# Substitutions in a minibinder against an archaeal PFL domain-containing protein

The target is a PFL domain-containing protein from Archaea.

Target sequence: MKEEKPQIPREEEMIQKCIDPTTGRDITAEHINQRLKELEKLANNIIENAIEEFKNNPDKKRTVYEKNYWELHQKLGVGSIGPATAAAGPLMYFKMDELADNLEISREERIS

Starting binder sequence: MTLREIAEEILEEKGLENGFYRNAARDMVAFIEMIPGDAGRKIIFKLLKKYKDSEFAKEAKKVLEEALEREEKQ

The two are predicted to dock like this:
């Protein structure tokens, strides 16, 4: 069945036409890959800081793990509209696995 | 069936229909559907290959590969 159709917001309409709503340019593989690189850089910085916090506070690994889930969720824009931001959720989960490895959090205790 | 519907069916079969795997699979499918041609698929699988040691990525890759296979065969 078709979705109920209130008037489509302008940003969503631009995405449906493969137009970057921020710049007005055609969405291309090069543009998307550049945005993904920016998101990865941001995520890597967050994870590096989290690992350092764990090294300085080894008894607080669970707190560091859970805090940085929300930090990544917020800073990567998980749930936002747009082609590059649609990958932010998966990237966050990949980075949470990387963090859990470094914090020695068991598979059963990871976010799933 | 759409790619999204196929992926959700696979997640249900695997017992992963609730939680973060469902959200991530939906995001990956949306990414593929938003980008014309096969560029979205290439980008997502490159990302999954980059993060191949992630347990989440391993499972998400299986779901996505199976969904695409079923879509092609219908």
């Amino acid at each position: 069945m078709k979705e109920e159709k209130p008037q489509i917001p302008r940003e969503e309409e631009m995405i449906q036409k493969c137009i970057d709503p921020t710049t007005g340019r055609d969405i291309t593989a090069e543009h998307i890959n550049q945005r993904l690189k920016e998101l990865e850089k941001l995520a890597n910085n967050i994870i590096e800081n989290a690992i350092e916090e764990f090294k300085n506070n080894p008894d607080k690994k669970r707190t560091v793990y859970e805090k940085n889930y929300w930090e990544l969720h917020q800073k990567l824009g998980v749930g936002s509209i747009g082609p590059a931001t649609a990958a932010a959720g998966p990237l966050m989960y990949f980075k949470m696995d990387e963090l859990a490895d470094n914090l020695e959090i068991s598979r059963e205790e990871r976010i799933s | 069936m759409t790619l999204r519907e196929i992926a959700e069916e696979i997640l249900e079969e695997k017992g992963l229909e609730n939680g973060f795997y469902r959200n991530a699979a939906r995001d990956m499918v949306a990414f593929i559907e938003m980008i014309p041609g096969d560029a979205g698929r290439k980008i997502i699988f490159k990302l999954l290959k980059k993060y191949k040691d992630s347990e989440f990525a391993k499972e998400a890759k299986k779901v996505l590969e199976e969904a695409l296979e079923r879509e092609e065969k219908q």

All structures and binding effects described here are computed predictions, not measurements.

## 1. I43->R

Binder I43, in helix 3, packs against target A29 and I32. Modeling suggests that, upon I43->R, the binder loses affinity, so the starting design remains the incumbent. The arginine instead hydrogen bonds to target N33, which probably does not repay the lost nonpolar packing.

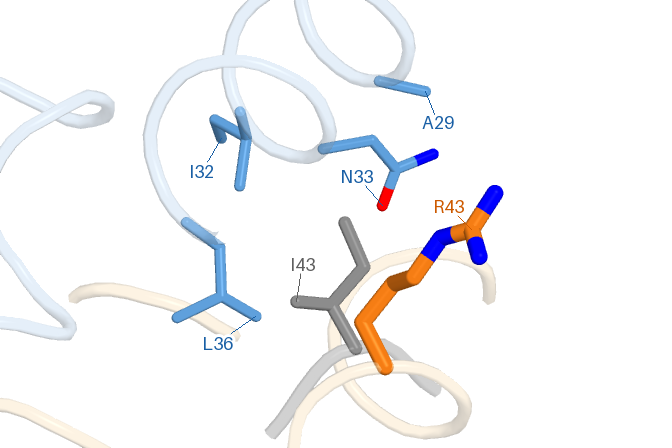
I43->R, with the old side chain gray, the new one orange and target A29, I32, N33 and L36 blue. The close-ups each come from a single predicted structure, whose polar contacts are dashed; the description keeps to bonds found in a majority of the models.

## 2. D27->V and Y51->E

Binder D27, in helix 2, rests on target P90. Binder Y51, in helix 3, hydrogen bonds to target E40 and lies against L91, F94 and K95. Of the incumbent and this variant, the better predicted binder is the incumbent.

V27 touches target G89, P90 and Y93, but E51 keeps only F94 and sits near target E98. Lost ring contacts and repulsion between like charges may outweigh anything the valine adds.

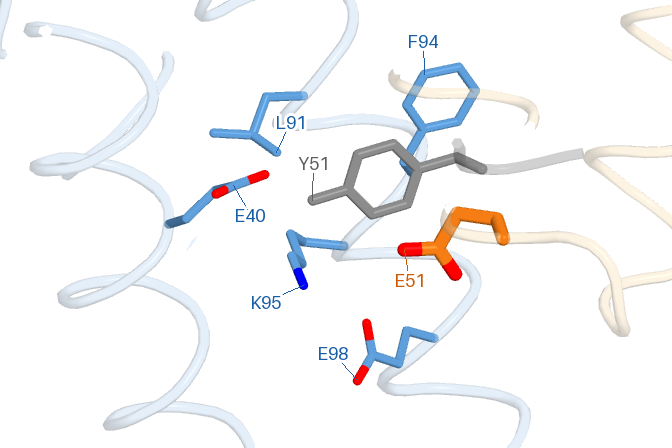
Y51->E among target E40, L91, F94, K95 and E98.

## 3. I35->K and A57->E

Binder loop residue I35 contacts target I32 and P83, while A57, in binder helix 4, meets target F94. Predicted binding after these substitutions deteriorates sharply, and no reliable bound arrangement emerges. Each puts a charge against nonpolar surface, where shedding water is costly, so either could be responsible.

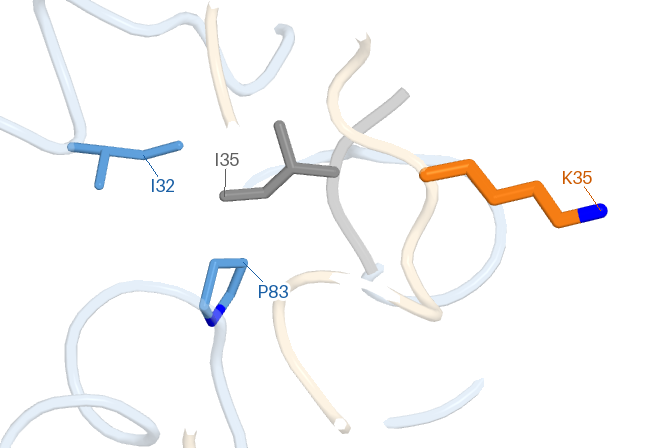
I35->K laid onto the incumbent's pose, beside target I32 and P83.

## 4. G19->P, F31->L and A39->L

In binder helix 2, G19 grazes target S112 and F31 contacts target I32 and A86. A39, in helix 3, has no steady partner. The variant shows essentially unchanged predicted binding and is not kept.

P19 makes no lasting contact, L31 retains only target A86, and L39 reaches target T28 and A29. Gains and losses may cancel.

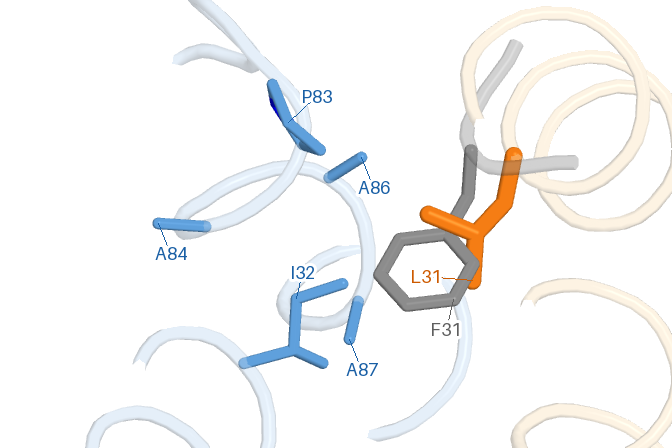
F31->L near target I32, P83, A86 and A87.

## 5. I35->V, Y51->L and E55->H

Binder I35 touches target I32 and P83, and binder Y51 spans target E40, L91, F94 and K95. E55, in helix 4, forms a salt bridge with target R107 and a backbone hydrogen bond to D97. Following these substitutions, the binder is expected to bind far less tightly.

The model cannot place it with confidence. Smaller side chains at 35 and 51 and the missing charge at 55 plausibly weaken several parts of the interface at once.

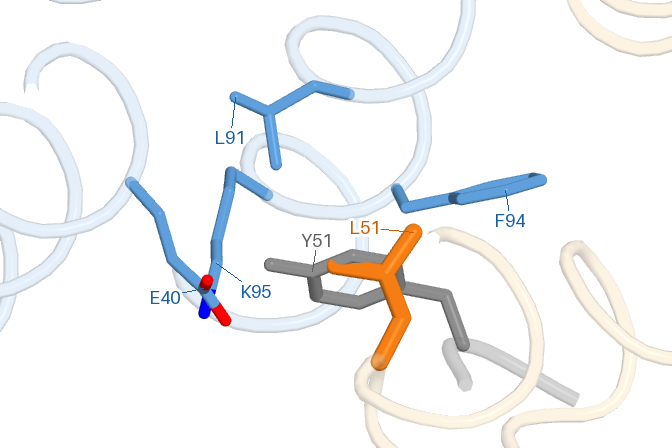
Y51->L beside target E40, L91, F94 and K95.

## 6. Y51->E and E55->R

Binder Y51 hydrogen bonds to target E40 and covers the patch around F94, while binder E55 pairs with target R107. The variant's predicted affinity decreases greatly.

Again there is no dependable complex to inspect. In the incumbent's arrangement, E51 would lie near acidic target E98 and R55 near basic target R107, so repulsion may compound the loss of the tyrosine.

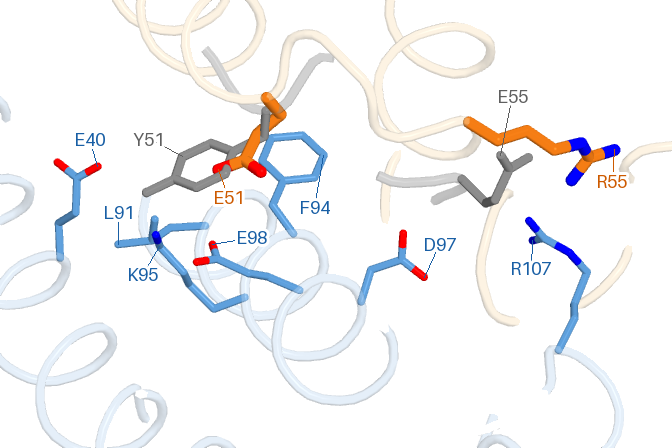
Y51->E and E55->R with target E40, F94, D97, E98 and R107.

## 7. F31->L

Binder F31, which lies against target I32 and A86, now changes alone. Modeling suggests that the binder gains affinity, and this variant becomes the incumbent.

L31 keeps both partners, although binder I35 leaves target P83 and binder E55 loses its salt bridge. The contacts do not explain the gain, though leucine may fit the space more easily than a rigid ring. In variant 4, the accompanying substitutions apparently masked this benefit.

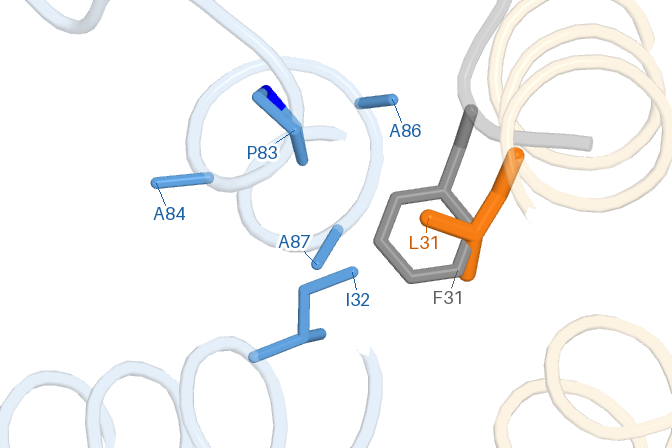
F31->L with target I32, P83, A84, A86 and A87.

## 8. N18->D, I35->Y and F56->L

Binder loop residue N18 has no steady contact, and I35 now touches target T28 and I32. F56, in helix 4, meets target Y93 and D97, with a backbone hydrogen bond to the latter. Of the two designs, the better predicted binder is the incumbent, by a wide margin.

D18 stays unengaged. Y35 contacts target T28, P83 and A86 and hydrogen bonds to the P83 backbone, while L56 meets target Y93 and F94. Neighboring binder S54 and E55 lose packing, which suggests a disturbance near position 56, although no substitution is isolated.

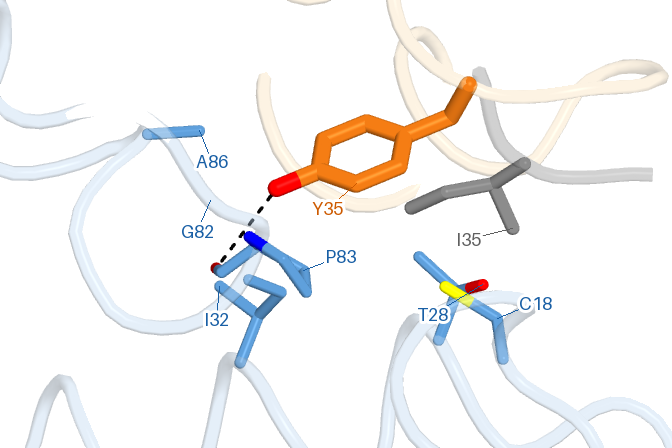
I35->Y among target T28, I32, P83 and A86.

## 9. N23->L

Binder N23, in helix 2, leans on target Y93. Predicted binding after N23->L remains comparable, and the incumbent stands. The leucine only brushes Y93, so its extra hydrophobic surface probably goes unused.

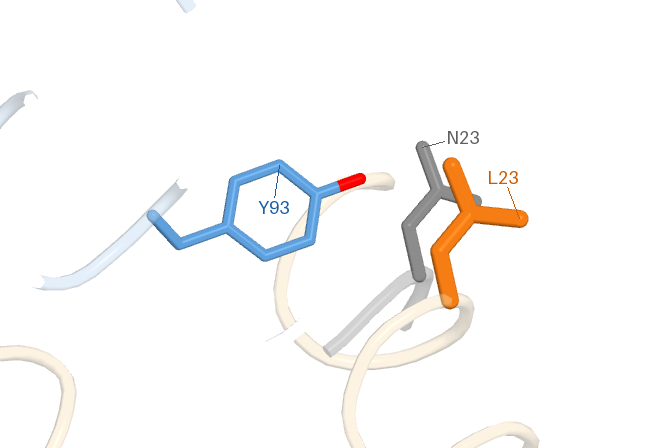
N23->L next to target Y93.

## 10. Y51->W

Binder Y51 combines a hydrogen bond to target E40 with packing against L91, F94 and K95. The Y51->W variant shows greatly reduced predicted binding.

Tryptophan keeps the packing partners but loses the hydrogen bond. The tyrosine hydroxyl, also absent in the glutamate and leucine variants, therefore seems important, although the larger ring may fit poorly too.

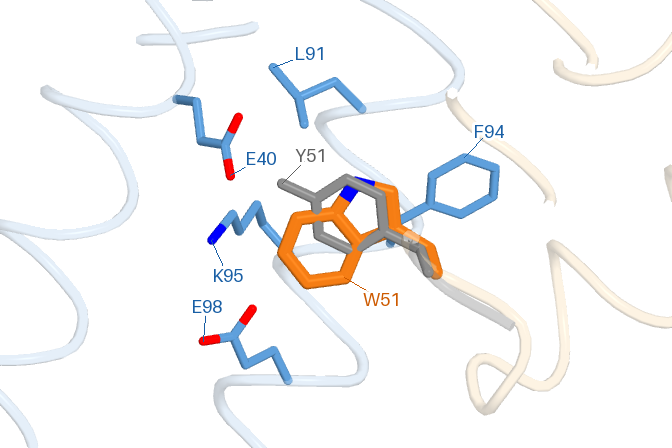
Y51->W amid target E40, L91, F94, K95 and E98.

## 11. N18->E and A57->V

Binder N18 lacks a steady partner, and binder A57 touches target F94. Following these substitutions, the binder is predicted to bind more tightly, and both are carried forward.

E18 just reaches target R107, and V57 remains against F94. A fuller nonpolar contact, a favorable charge near the arginine, or both could account for the gain.

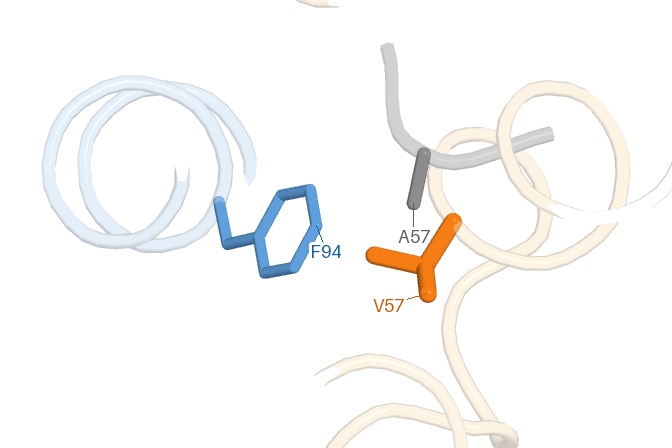
A57->V beside target F94.

## 12. G19->P, M34->Q and A39->L

Binder G19 and A39 lightly touch target S112 and A29, respectively, while M34, in helix 2, rests on target P83. The variant's predicted affinity increases, making it the incumbent.

P19 settles against target S112, L39 covers target T28 and A29, and Q34 only skims target A86. Target R107 gains a salt bridge from binder E18 and a backbone hydrogen bond from binder G15. Proline may stiffen the start of helix 2 and position the preceding loop. G19->P and A39->L brought no evident benefit in variant 4, so the difference may lie in Q34 or in the new background containing E18 and V57.

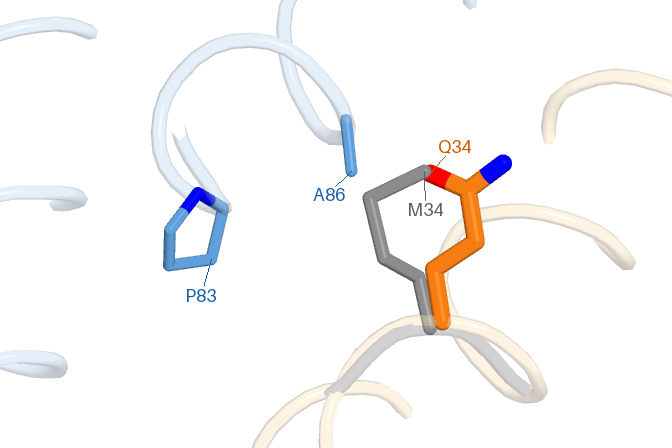
M34->Q near target P83 and A86.

## 13. I35->Y, L48->F and F56->L

Binder I35 now touches target P83. Binder L48, in helix 3, and F56 share target F94, and F56 also meets D97. Modeling suggests that, upon these substitutions, the binder loses affinity.

Y35 adds target I32, A86 and a hydrogen bond to the P83 backbone, F48 keeps F94, and L56 adds Y93. However, binder G15 loses its bond to target R107, and binder D27 leaves target G89 and P90. The local additions may come at the price of a shifted overall fit.

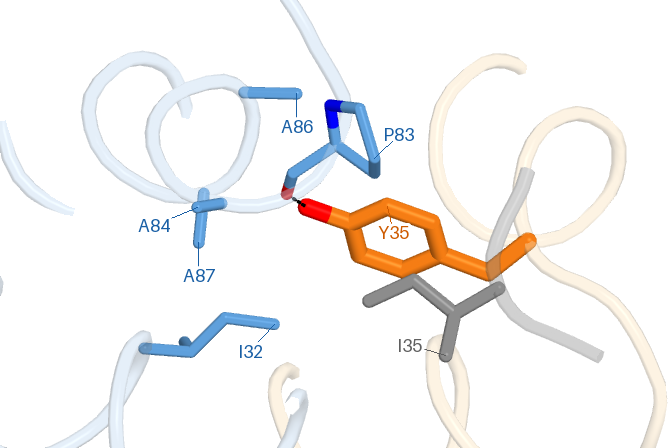
I35->Y with target I32, P83, A86 and A87.

## 14. F56->L

Binder F56, lying against target F94 and D97, is replaced on its own. Of the two designs, the incumbent is by far the better predicted binder.

L56 retains these partners and adds target Y93 and a backbone hydrogen bond to D97, while binder G15 loses its bond to target R107. The local contacts do not explain so large a loss. The flat aromatic ring probably offers a fit that leucine cannot, which may also have hurt variants 8 and 13.

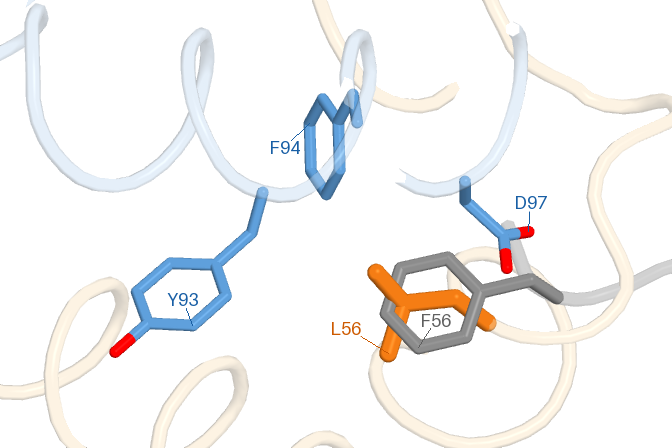
F56->L beside target Y93, F94 and D97.

## 15. F20->Y, D27->A and V57->A

Binder F20, in helix 2, nestles against target Y93, M96 and S112. Binder D27 touches target G89 and P90, and binder V57 meets target F94. Predicted binding after these substitutions deteriorates greatly.

Both alanines keep their partners, but Y20 retains only S112, and binder G15, E18 and P19 lose their interactions with target R107 or S112. The added hydroxyl may suit this largely nonpolar site poorly and displace the nearby loop, though the smaller side chains could also contribute.

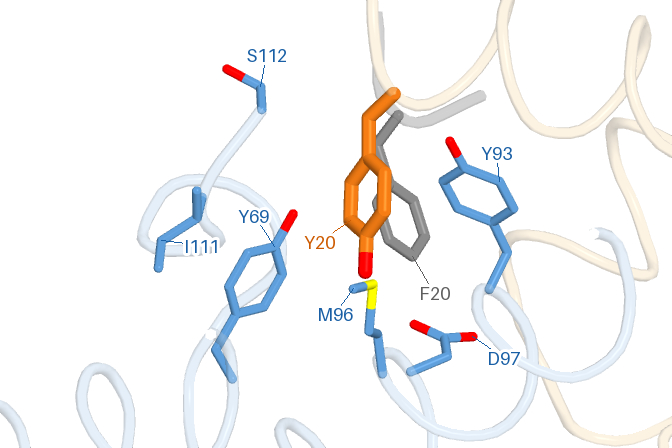
F20->Y among target Y69, Y93, M96 and S112.

## 16. E55->D and F56->L

Binder E55 no longer has a steady contact, whereas F56 lies against target F94 and D97. The variant shows much reduced predicted binding.

D55 grazes target D97, L56 contacts target Y93, F94 and D97, and binder G15 again loses target R107. Since F56->L alone causes a large predicted loss, it is the likelier cause.

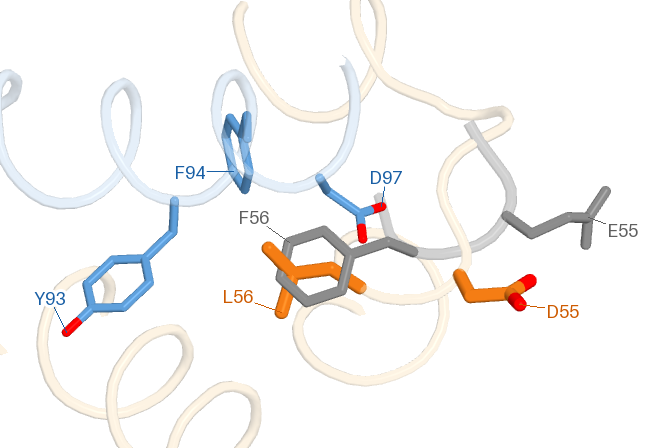
E55->D and F56->L near target Y93, F94 and D97.

## The final design and what the target favors

The best design is variant 12, which carries N18->E, G19->P, F31->L, M34->Q, A39->L and A57->V. It is predicted to bind far better than the starting design, and its interface is modeled with confidence.

Final binder sequence: MTLREIAEEILEEKGLEEPFYRNAARDMVALIEQIPGDLGRKIIFKLLKKYKDSEFVKEAKKVLEEALEREEKQ

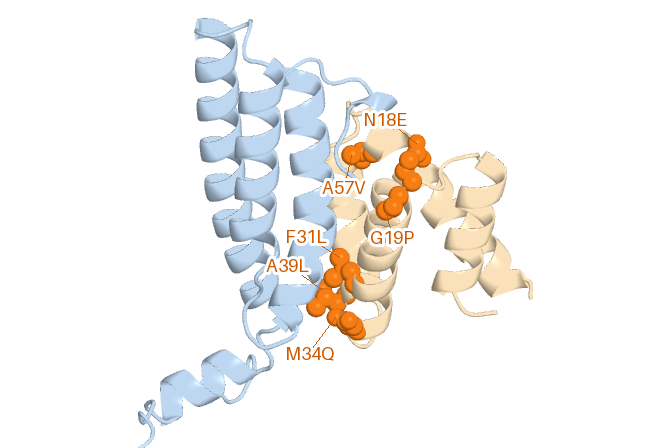
The final complex, with the target pale blue, the binder pale orange and side chains that differ from the start as orange spheres.

The predictions favor nonpolar packing along the target helix bearing A86, P90, Y93 and F94. The clearest preferences, each isolated by a single substitution, are binder tyrosine at 51 to reach target E40, phenylalanine at 56 against target F94, and leucine at 31 beside target A86. Isoleucine at 43, facing target I32, is likewise preferred to arginine.

Combined substitutions give more tentative support to binder F20 against target Y93 and M96, I35 on target P83, L39 on target T28 and A29, and V57 on target F94. They also favor binder E18 and P19 near target R107 and S112.

The predictions argue against replacing binder Y51 or F56, placing charges at the nonpolar positions 35, 43 and 57, and bringing like charges near target E98 or R107. They favor preserving the fit of these side chains over simply adding contacts.